# Side-chain swaps in an antibody Fv designed against a BrnT family toxin

The target was a BrnT family toxin from Actinomycetes, possibly a single domain of the protein. Its binding site comprised a largely hydrophobic β-strand surface flanked by polar helices and loops.

Target sequence: MTWTEESEDHIARHGVTPEEVQEALYTRPRWITPGRGETTLVFAMTDAGRYLLVVIAPAHDGGAYVVTARDLNDSERRTFRRKGR

Starting Fv: VH: QVQLVQSGAEVKKPGSSVKVSCKASGYGLLIYVISWVRQAPGQGLEWIGGIFVLLGKTNYNAKFQGRVTITVDKSTTTAYMELSSLRSEDTAVYFCARNIAWVPDDDDRVWGQGTTVTVSS VL: DIQMTQSPSSLSASVGDRVTITCKASQSIIPTVAWYQQKPGKAPKFLIYAADSRASGVPDRFSGSGSGTDFTLTISSLQPEDFATYFCLQTLLYPETFGQGTKLEIK

Here is the predicted structure of the unmutated complex.
């Protein structure tokens, strides 16, 4: 995953670390859906049980970079519990 | 901490163009979309388009396609919306807004103060 | 395009009343609905994001809910400063679309 300083600073305001984001992206269950534009929304949970929304976008090198991440709210958590596998 | 300050009111003739600026001060621009929204007198809000700053990707409401150009100057942290071929029905207050890209905002969408554009003969 | 149909278009109420305003999306969406308050001559003020999350500094009397196509904003006990126009916004897909607004007036 590719990061910008702005992305790292922004997720820090939500109390989210890059390690938690990487864990959520590679740990089941997940629910992955297209966002607007060229983004992808990843609804996921860390090993510690923290529910996160991670937004990723295509990087110019063919990989992906993290745009932002935050905790899910109650409505989002209910949706994730239905959809996440 | 983030503020969006827009350029001043404009009076324009039909057929001309207007370019409204929106200067962001404070932290963070790259991961955000700068959106443009207008409100005609006594009417609701209408999305014109936006730009995802990091990728330079624009999206426009089809209603304005061909007449609007949205740009950003990263060195001055200023976004611009230019609307051409103005008509009287383009008379409105034009707002810029900053939001996190692509997902329902987190807790921090910020609006500019608005720029009144009047189109009259 | 996703249409947001807001009702009612206007509403008269008294201080202390409970008020509910609804938006209906033309297709099922994830909870990407925001709610804004606007007073005449001012920029919109952010109230609710992601259907049910209160923005920073917004009083507890404001709450949002909904999923699928039906979304609501509730003001549990109206205060004098709450008389304004309210609108919803979806940002899931382009174009971003607003509800047409609900004007909340003092009875």
């Amino acid at each position: 995953m590719t990061w910008t300083e702005e992305s790292e600073d922004h997720i820090a305001r939500h109390g989210v670390t890059p390690e938690e984001v990487q864990e959520a992206l590679y740990t089941r269950p997940r629910w992955i859906t297209p966002g607007r534009g060229e983004t992808t929304l990843v609804f996921a949970m860390t090993d510690a049980g923290r529910y996160l929304l991670v937004v990723i976008a295509p990087a110019h090198d063919g990989g992906a970079y993290v745009v932002t991440a935050r905790d899910l709210n109650d409505s989002e958590r209910r949706t994730f519990r239905r959809k996440g596998r | 901490q983030v503020q969006l300050v827009q350029s001043g009111a404009e009076v324009k003739k039909p057929g001309s163009s207007v370019k409204v600026s929106c200067k962001a001060s404070g932290y963070g621009l790259l991961i955000y979309v700068i959106s443009w929204v207008r409100q005609a007198p006594g009417q609701g809000l209408e999305w014109i388009g936006g730009i995802f700053v990091l990728l330079g990707k624009t999206n426009y409401n089809a209603k304005f396609q061909g007449r609007v150009t949205i740009t950003v100057d990263k060195s001055t942290t200023t976004a611009y919306m230019e609307l051409s071929s103005l008509r009287s029905e383009d008379t409105a207050v034009y707002f810029c807004a900053r939001n996190i890209a692509w997902v329902p905002d987190d807790d921090d969408r910020v609006w500019g103060q608005g720029t009144t554009v009047t189109v009259s003969s | 395009d996703i249409q947001m149909t807001q009702s009612p278009s206007s509403l008269s109420a008294s201080v202390g009343d409970r008020v509910t305003i609804t938006c209906k999306a033309s297709q099922s969406i994830i909870p990407t609905v925001a709610w804004y308050q606007q007073k005449p001559g001012k920029a919109p003020k952010f109230l609710i994001y992601a259907a049910d999350s209160r923005a920073s500094g917004v009083p507890d009397r404001f709450s949002g809910s909904g999923s699928g196509t039906d979304f609501t904003l509730t003001i549990s006990s109206l205060q004098p400063e709450d008389f304004a126009t309210y609108f919803c916004l979806q940002t899931l897909l382009y174009p971003e679309t607003f509800g047409q607004g609900t004007k909340l007036e003092i009875k």

All structures and binding outcomes were computed, not measured. Numbering runs sequentially along each chain rather than following an antibody scheme. Binder residues are marked VH or VL, and unmarked residues belong to the target.

## 1. VH Y27S and VH D105N

This pair of swaps was predicted to be unfavorable relative to the starting Fv, which remained the running best. VH Y27 had packed against D9 and hydrogen-bonded to it, while VH D105 had grazed R70. The mutant could not be placed reliably on the target, leaving the cause unresolved.

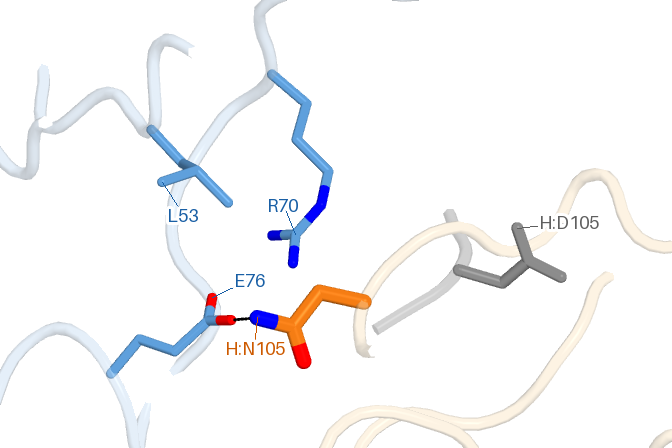
VH D105N, with the old side chain in gray, the new one in orange and target L53, R70 and E76 in blue. Each close-up shows one of several predicted models, with close polar atoms joined by dashes; the description keeps to bonds found in a majority of the models.

## 2. VH V103P

VH V103P seemed to help predicted binding, and this mutant became the running best. In CDR-H3, valine had rested on the strand residues L41, L53 and V55, whereas proline kept only L53. VH W102 lost T39, but CDR-H2 gained packing against E38, A57 and P58. Proline restricts the backbone and may have favored a loop shape that seated the neighboring residues better.

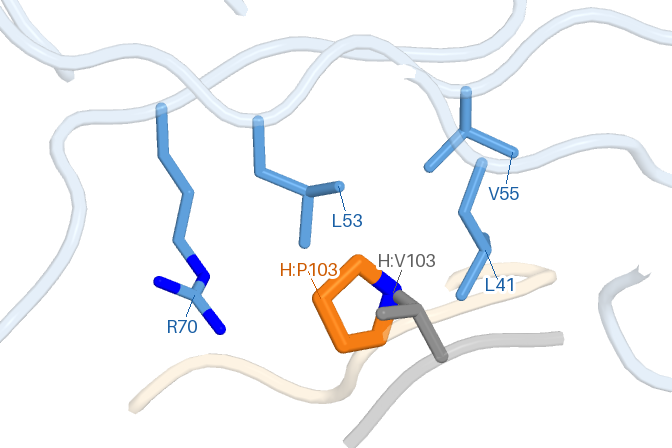
VH V103P with target L41, L53, V55 and R70.

## 3. VH I31Y, VH W102Y and VH D105E

These swaps weakened predicted affinity and were not kept. VH I31 had contacted E6, S7, H10 and V67, VH W102 had lain against R36 and L41, and VH D105 had hydrogen-bonded to H10 and H14. Larger side chains may have crowded the area around H10, but no dependable complex emerged to show this.

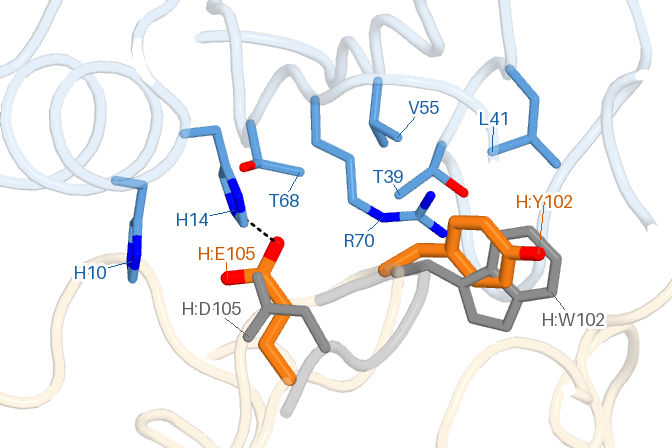
VH W102Y and VH D105E with target H10, H14, L41 and R70.

## 4. VH A101Y, VH W102G and VH P103V

This combination tended to leave modelled binding alone, so the running best stood. VH Y101 packed against G37, T39, A57 and V67 and hydrogen-bonded to the E38 backbone. The backbone hydrogen bond to R36 passed from VH A101 to VH G102, and the restored valine touched L41 and L53. These gains may have been offset by removal of the tryptophan and proline, or by VH Y27 losing E6 and D9.

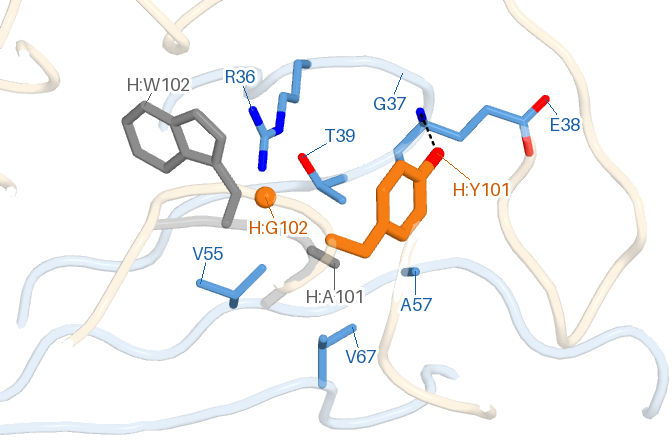
VH A101Y and VH W102G with target R36, G37, E38, T39, A57 and V67.

## 5. VH G28D and VL Y94E

The prediction for this pair was unfavorable, and it was dropped. VH G28 had only skimmed E6, and aspartate placed a negative charge beside that acidic residue. VL E94 kept the tyrosine's packing against R36 but lost G37 and formed no salt bridge. VH Y27 also lost its contacts. Repulsion at E6 was plausible, although the swaps were not separated.

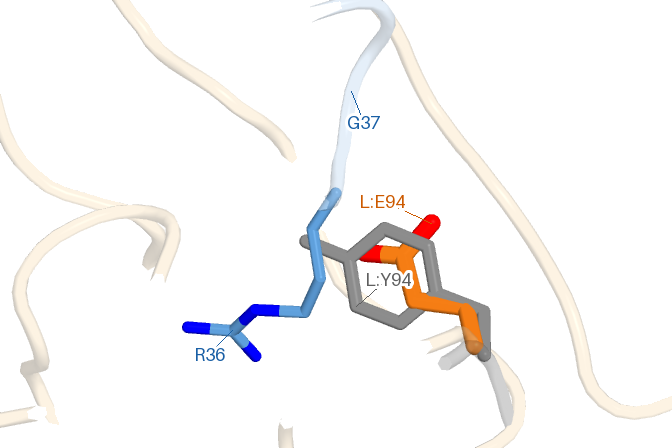
VL Y94E with target R36 and G37.

## 6. VH L29H and VH N99E

These swaps seemed to hurt predicted binding severely and were discarded. VH L29 had hydrogen-bonded to E6 through its backbone, and VH N99 had made only glancing contact with R36. No reliable binding mode was obtained. As neither original side chain had much direct contact, disturbed loop conformations were one possible cause.

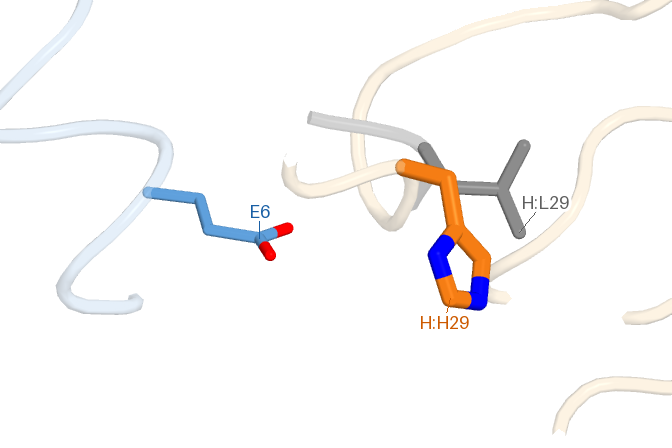
VH L29H with target E6.

## 7. VH A101L and VH D107E

This pair lowered computed affinity, leaving the running best unchanged. VH L101 retained alanine's backbone hydrogen bond to R36 and added packing against T39 and V67, while VH E107 preserved the salt bridge to R13. However, VH F52 lost A57 and V67, and VH Y27 lost E6. Leucine may have competed with VH F52 for the same hydrophobic patch.

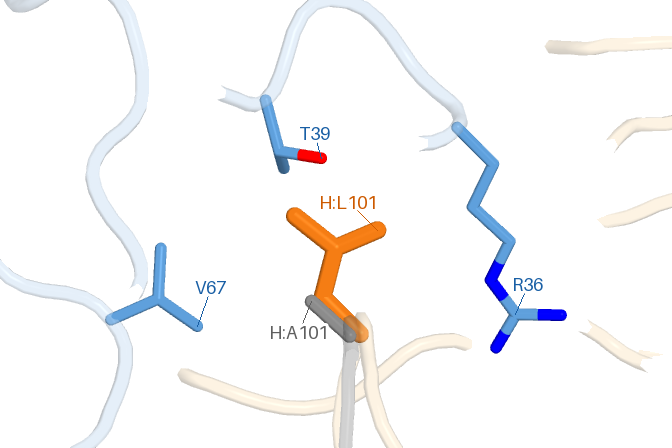
VH A101L with target R36, T39 and V67.

## 8. VH W102I and VH D105Y

Together, these swaps greatly worsened modelled binding and were rejected. They replaced the indole that had covered R36 and L41 with a β-branched side chain, and the small hydrogen-bonding partner of H10 and H14 with a bulky ring. Poor steric fit was conceivable, but the mutant's placement was too uncertain to confirm it.

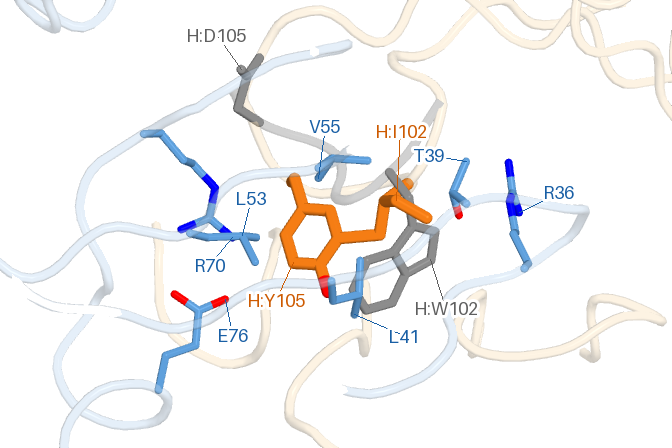
VH W102I and VH D105Y with target R36, L41, L53 and R70.

## 9. VH Y27V

VH Y27V had essentially no predicted effect and was not adopted. Tyrosine had packed against E6 and D9 and hydrogen-bonded to D9. Valine made no persistent contact, although VH L30 gained packing against T4. The tyrosine's contacts therefore appeared dispensable or readily compensated, which hinted that VH D105N had mattered in mutant 1.

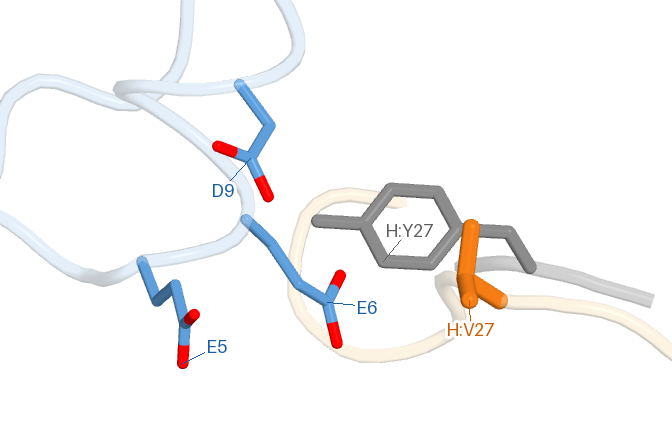
VH Y27V with target E5, E6 and D9.

## 10. VH D105T, VH R109V and VL T91E

This set appeared to help predicted binding, and all three swaps entered the running best. VH R109 had held a positive charge near R36, whereas valine made no lasting target contact. VL E91 turned a marginal contact with R36 into a salt bridge, and VL L92 gained a backbone-to-backbone hydrogen bond there. VH T105 gave up the hydrogen bonds to H10 and H14 but still leaned on H14. Better charge pairing around R36 was a likely explanation, though no swap was isolated.

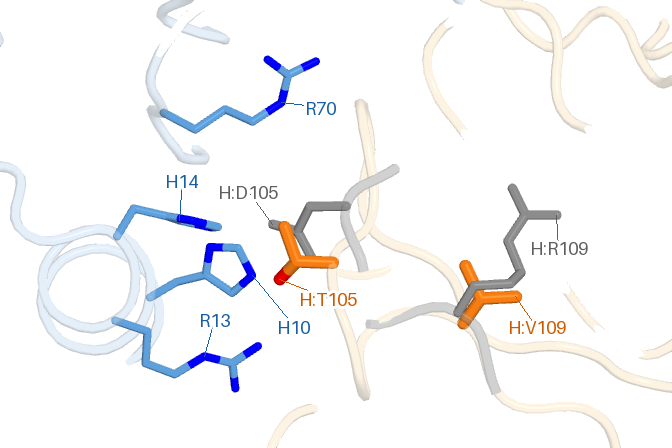
VH D105T and VH R109V with target H10, R13, H14 and R70.

## 11. VH L54V and VH A101E

These swaps sharply weakened predicted affinity and were not retained. VH V54 met Y65 as leucine had, but neighboring VH L55 lost P58 and Y65. VH E101 exchanged alanine's backbone hydrogen bond to R36 for a salt bridge and touched T39. With R36 already paired to VL E91 and VL E96, another carboxylate may have cost more in desolvation than it returned. The lost CDR-H2 packing could also have contributed.

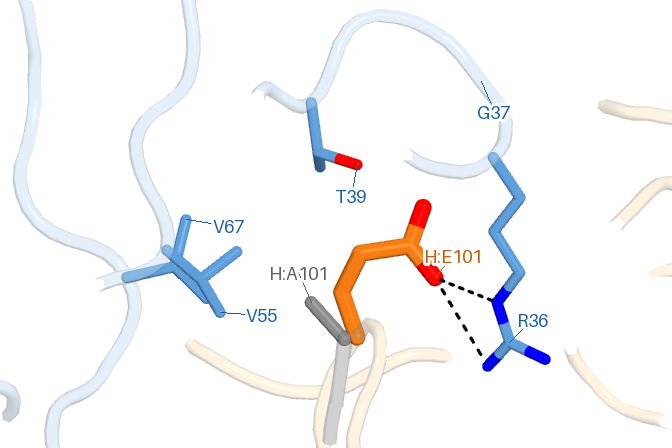
VH A101E with target R36, G37, T39 and V67.

## 12. VH I31H, VH N59S and VL I30W

This combination made modelled binding much worse and was set aside. VH H31 still engaged E6 but lacked isoleucine's packing against S7 and H10, and VH S59 lost a faint contact with G37. VL W30 retained W31 and F43 and also reached T79, F80 and K83. The Fv shifted, breaking hydrogen bonds from VH Y27 to D9 and VH L29 to E6. Extra contact on one side apparently could not repay the disruption of CDR-H1 on the other.

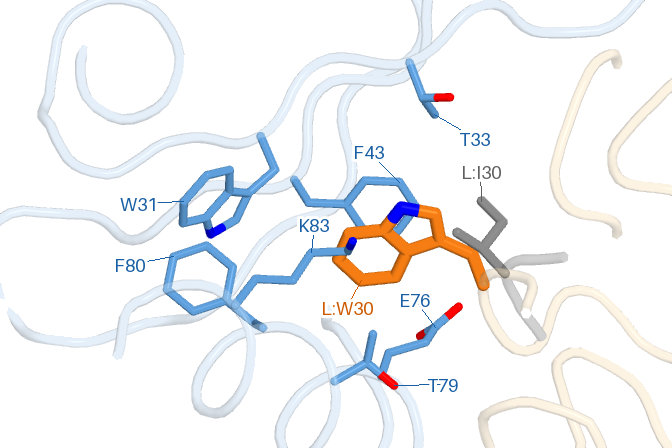
VL I30W with target W31, F43, T79, F80 and K83.

## 13. VH W102G and VL E96D

This pair was predicted to be strongly favorable and gave the new running best. VH W102 had packed against L41, F43 and L53, whereas glycine only brushed R36, T39 and V55. VH P103 gained L41, and the shorter VL D96 maintained the salt bridge to R36. Removing the indole may have let CDR-H3 settle against the strands, although the shorter acid may also have helped.

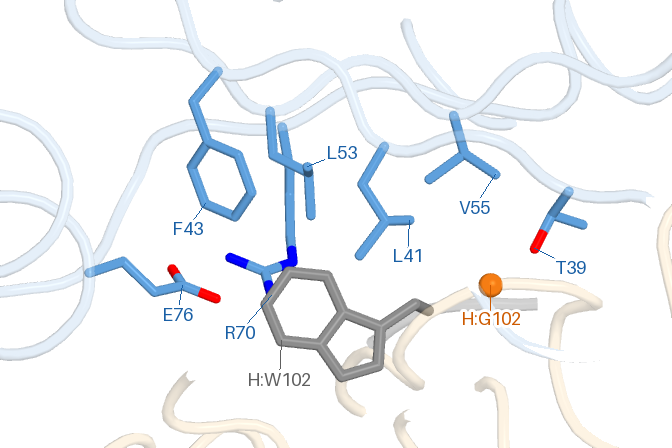
VH W102G with target T39, L41, F43, L53 and V55.

## 14. VH A101Q, VL A50H and VL D96H

These swaps seemed to hurt computed binding greatly, and none was kept. VH A101 and VL A50 had made backbone hydrogen bonds to R36 and N73, respectively, and VL D96 had formed a salt bridge with R36. No trustworthy complex was obtained, so crowding at the former alanines and loss of the charge pair remained conjectures.

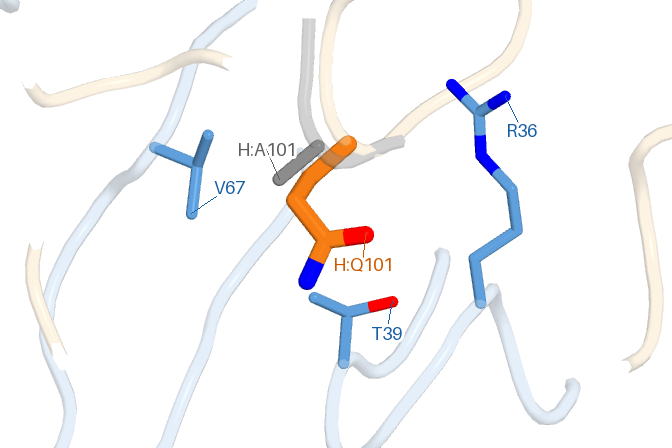
VH A101Q with target R36, T39 and V67.

## 15. VL L92D

VL L92D left predicted affinity about the same and was not carried forward. Leucine's backbone hydrogen bond with R36 gave way to light contact with P34, G35 and R36, and VL I30 lost F43. VL E91 gained packing and a backbone hydrogen bond to R36, which may have compensated.

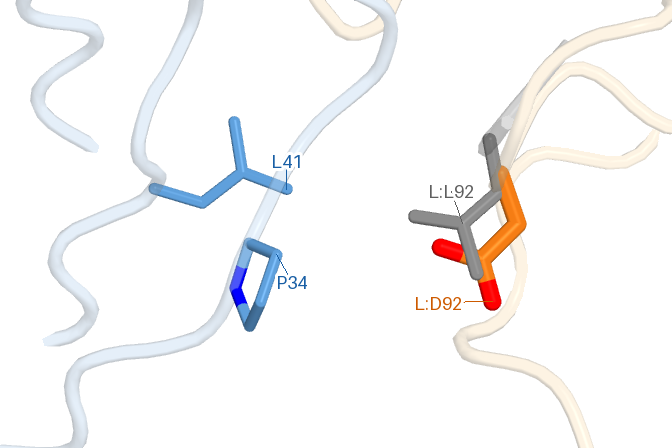
VL L92D with target P34 and L41.

## Overall best design

Mutant 13 was the overall best, with a confidently modelled interface and far better predicted binding than the start. It carried VH W102G, VH V103P, VH D105T, VH R109V, VL T91E and VL E96D.

Final Fv: VH: QVQLVQSGAEVKKPGSSVKVSCKASGYGLLIYVISWVRQAPGQGLEWIGGIFVLLGKTNYNAKFQGRVTITVDKSTTTAYMELSSLRSEDTAVYFCARNIAGPPTDDDVVWGQGTTVTVSS VL: DIQMTQSPSSLSASVGDRVTITCKASQSIIPTVAWYQQKPGKAPKFLIYAADSRASGVPDRFSGSGSGTDFTLTISSLQPEDFATYFCLQELLYPDTFGQGTKLEIK

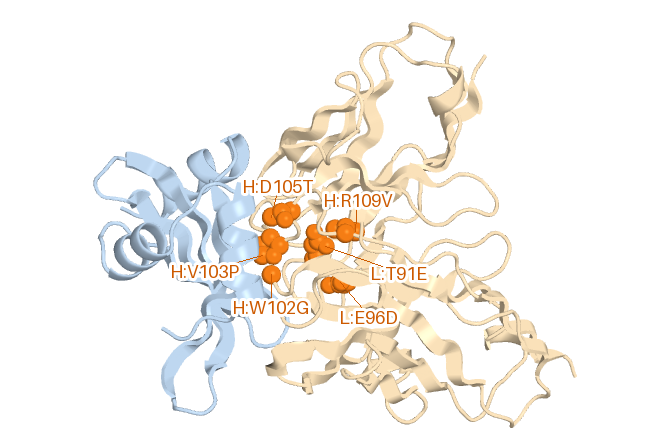
The final complex, with the target in pale blue, the Fv in pale orange and side chains that differ from the start as orange spheres.

## What the predictions favored

The predictions favored acidic partners for R36 at VL 91 and VL 96, with a neutral residue at VH 109. The backbones of VH I100, VH A101 and VL L92 also held this arginine. Against the hydrophobic strands, the preferred motif was a compact alanine, glycine and proline at VH 101–103, though only the proline's benefit was shown alone.

Around this center, the best design met E6 with CDR-H1 backbone hydrogen bonds, H10 with aliphatic VH I31 and VH I100, H14 with small VH T105, and R13 with acidic VH D107 and VH D108. Hydrophobic VH F52, VH L54 and VH L55 covered A57 and Y65, VL I30 covered W31 and F43, and CDR-L2 hydrogen-bonded to N73 and S75. VH 27 and VL 92 each tolerated a swap.

The changes to avoid were inferred from combined swaps: an acid beside E6, aromatic rings at VH 31, larger residues at VH 105 and loss of the acid at VL 96. Enlarging VH 101 broke even only once, alongside two neighboring swaps. Added side-chain contact brought no predicted gain when existing contacts in CDR-H1 or CDR-H2 were lost with it.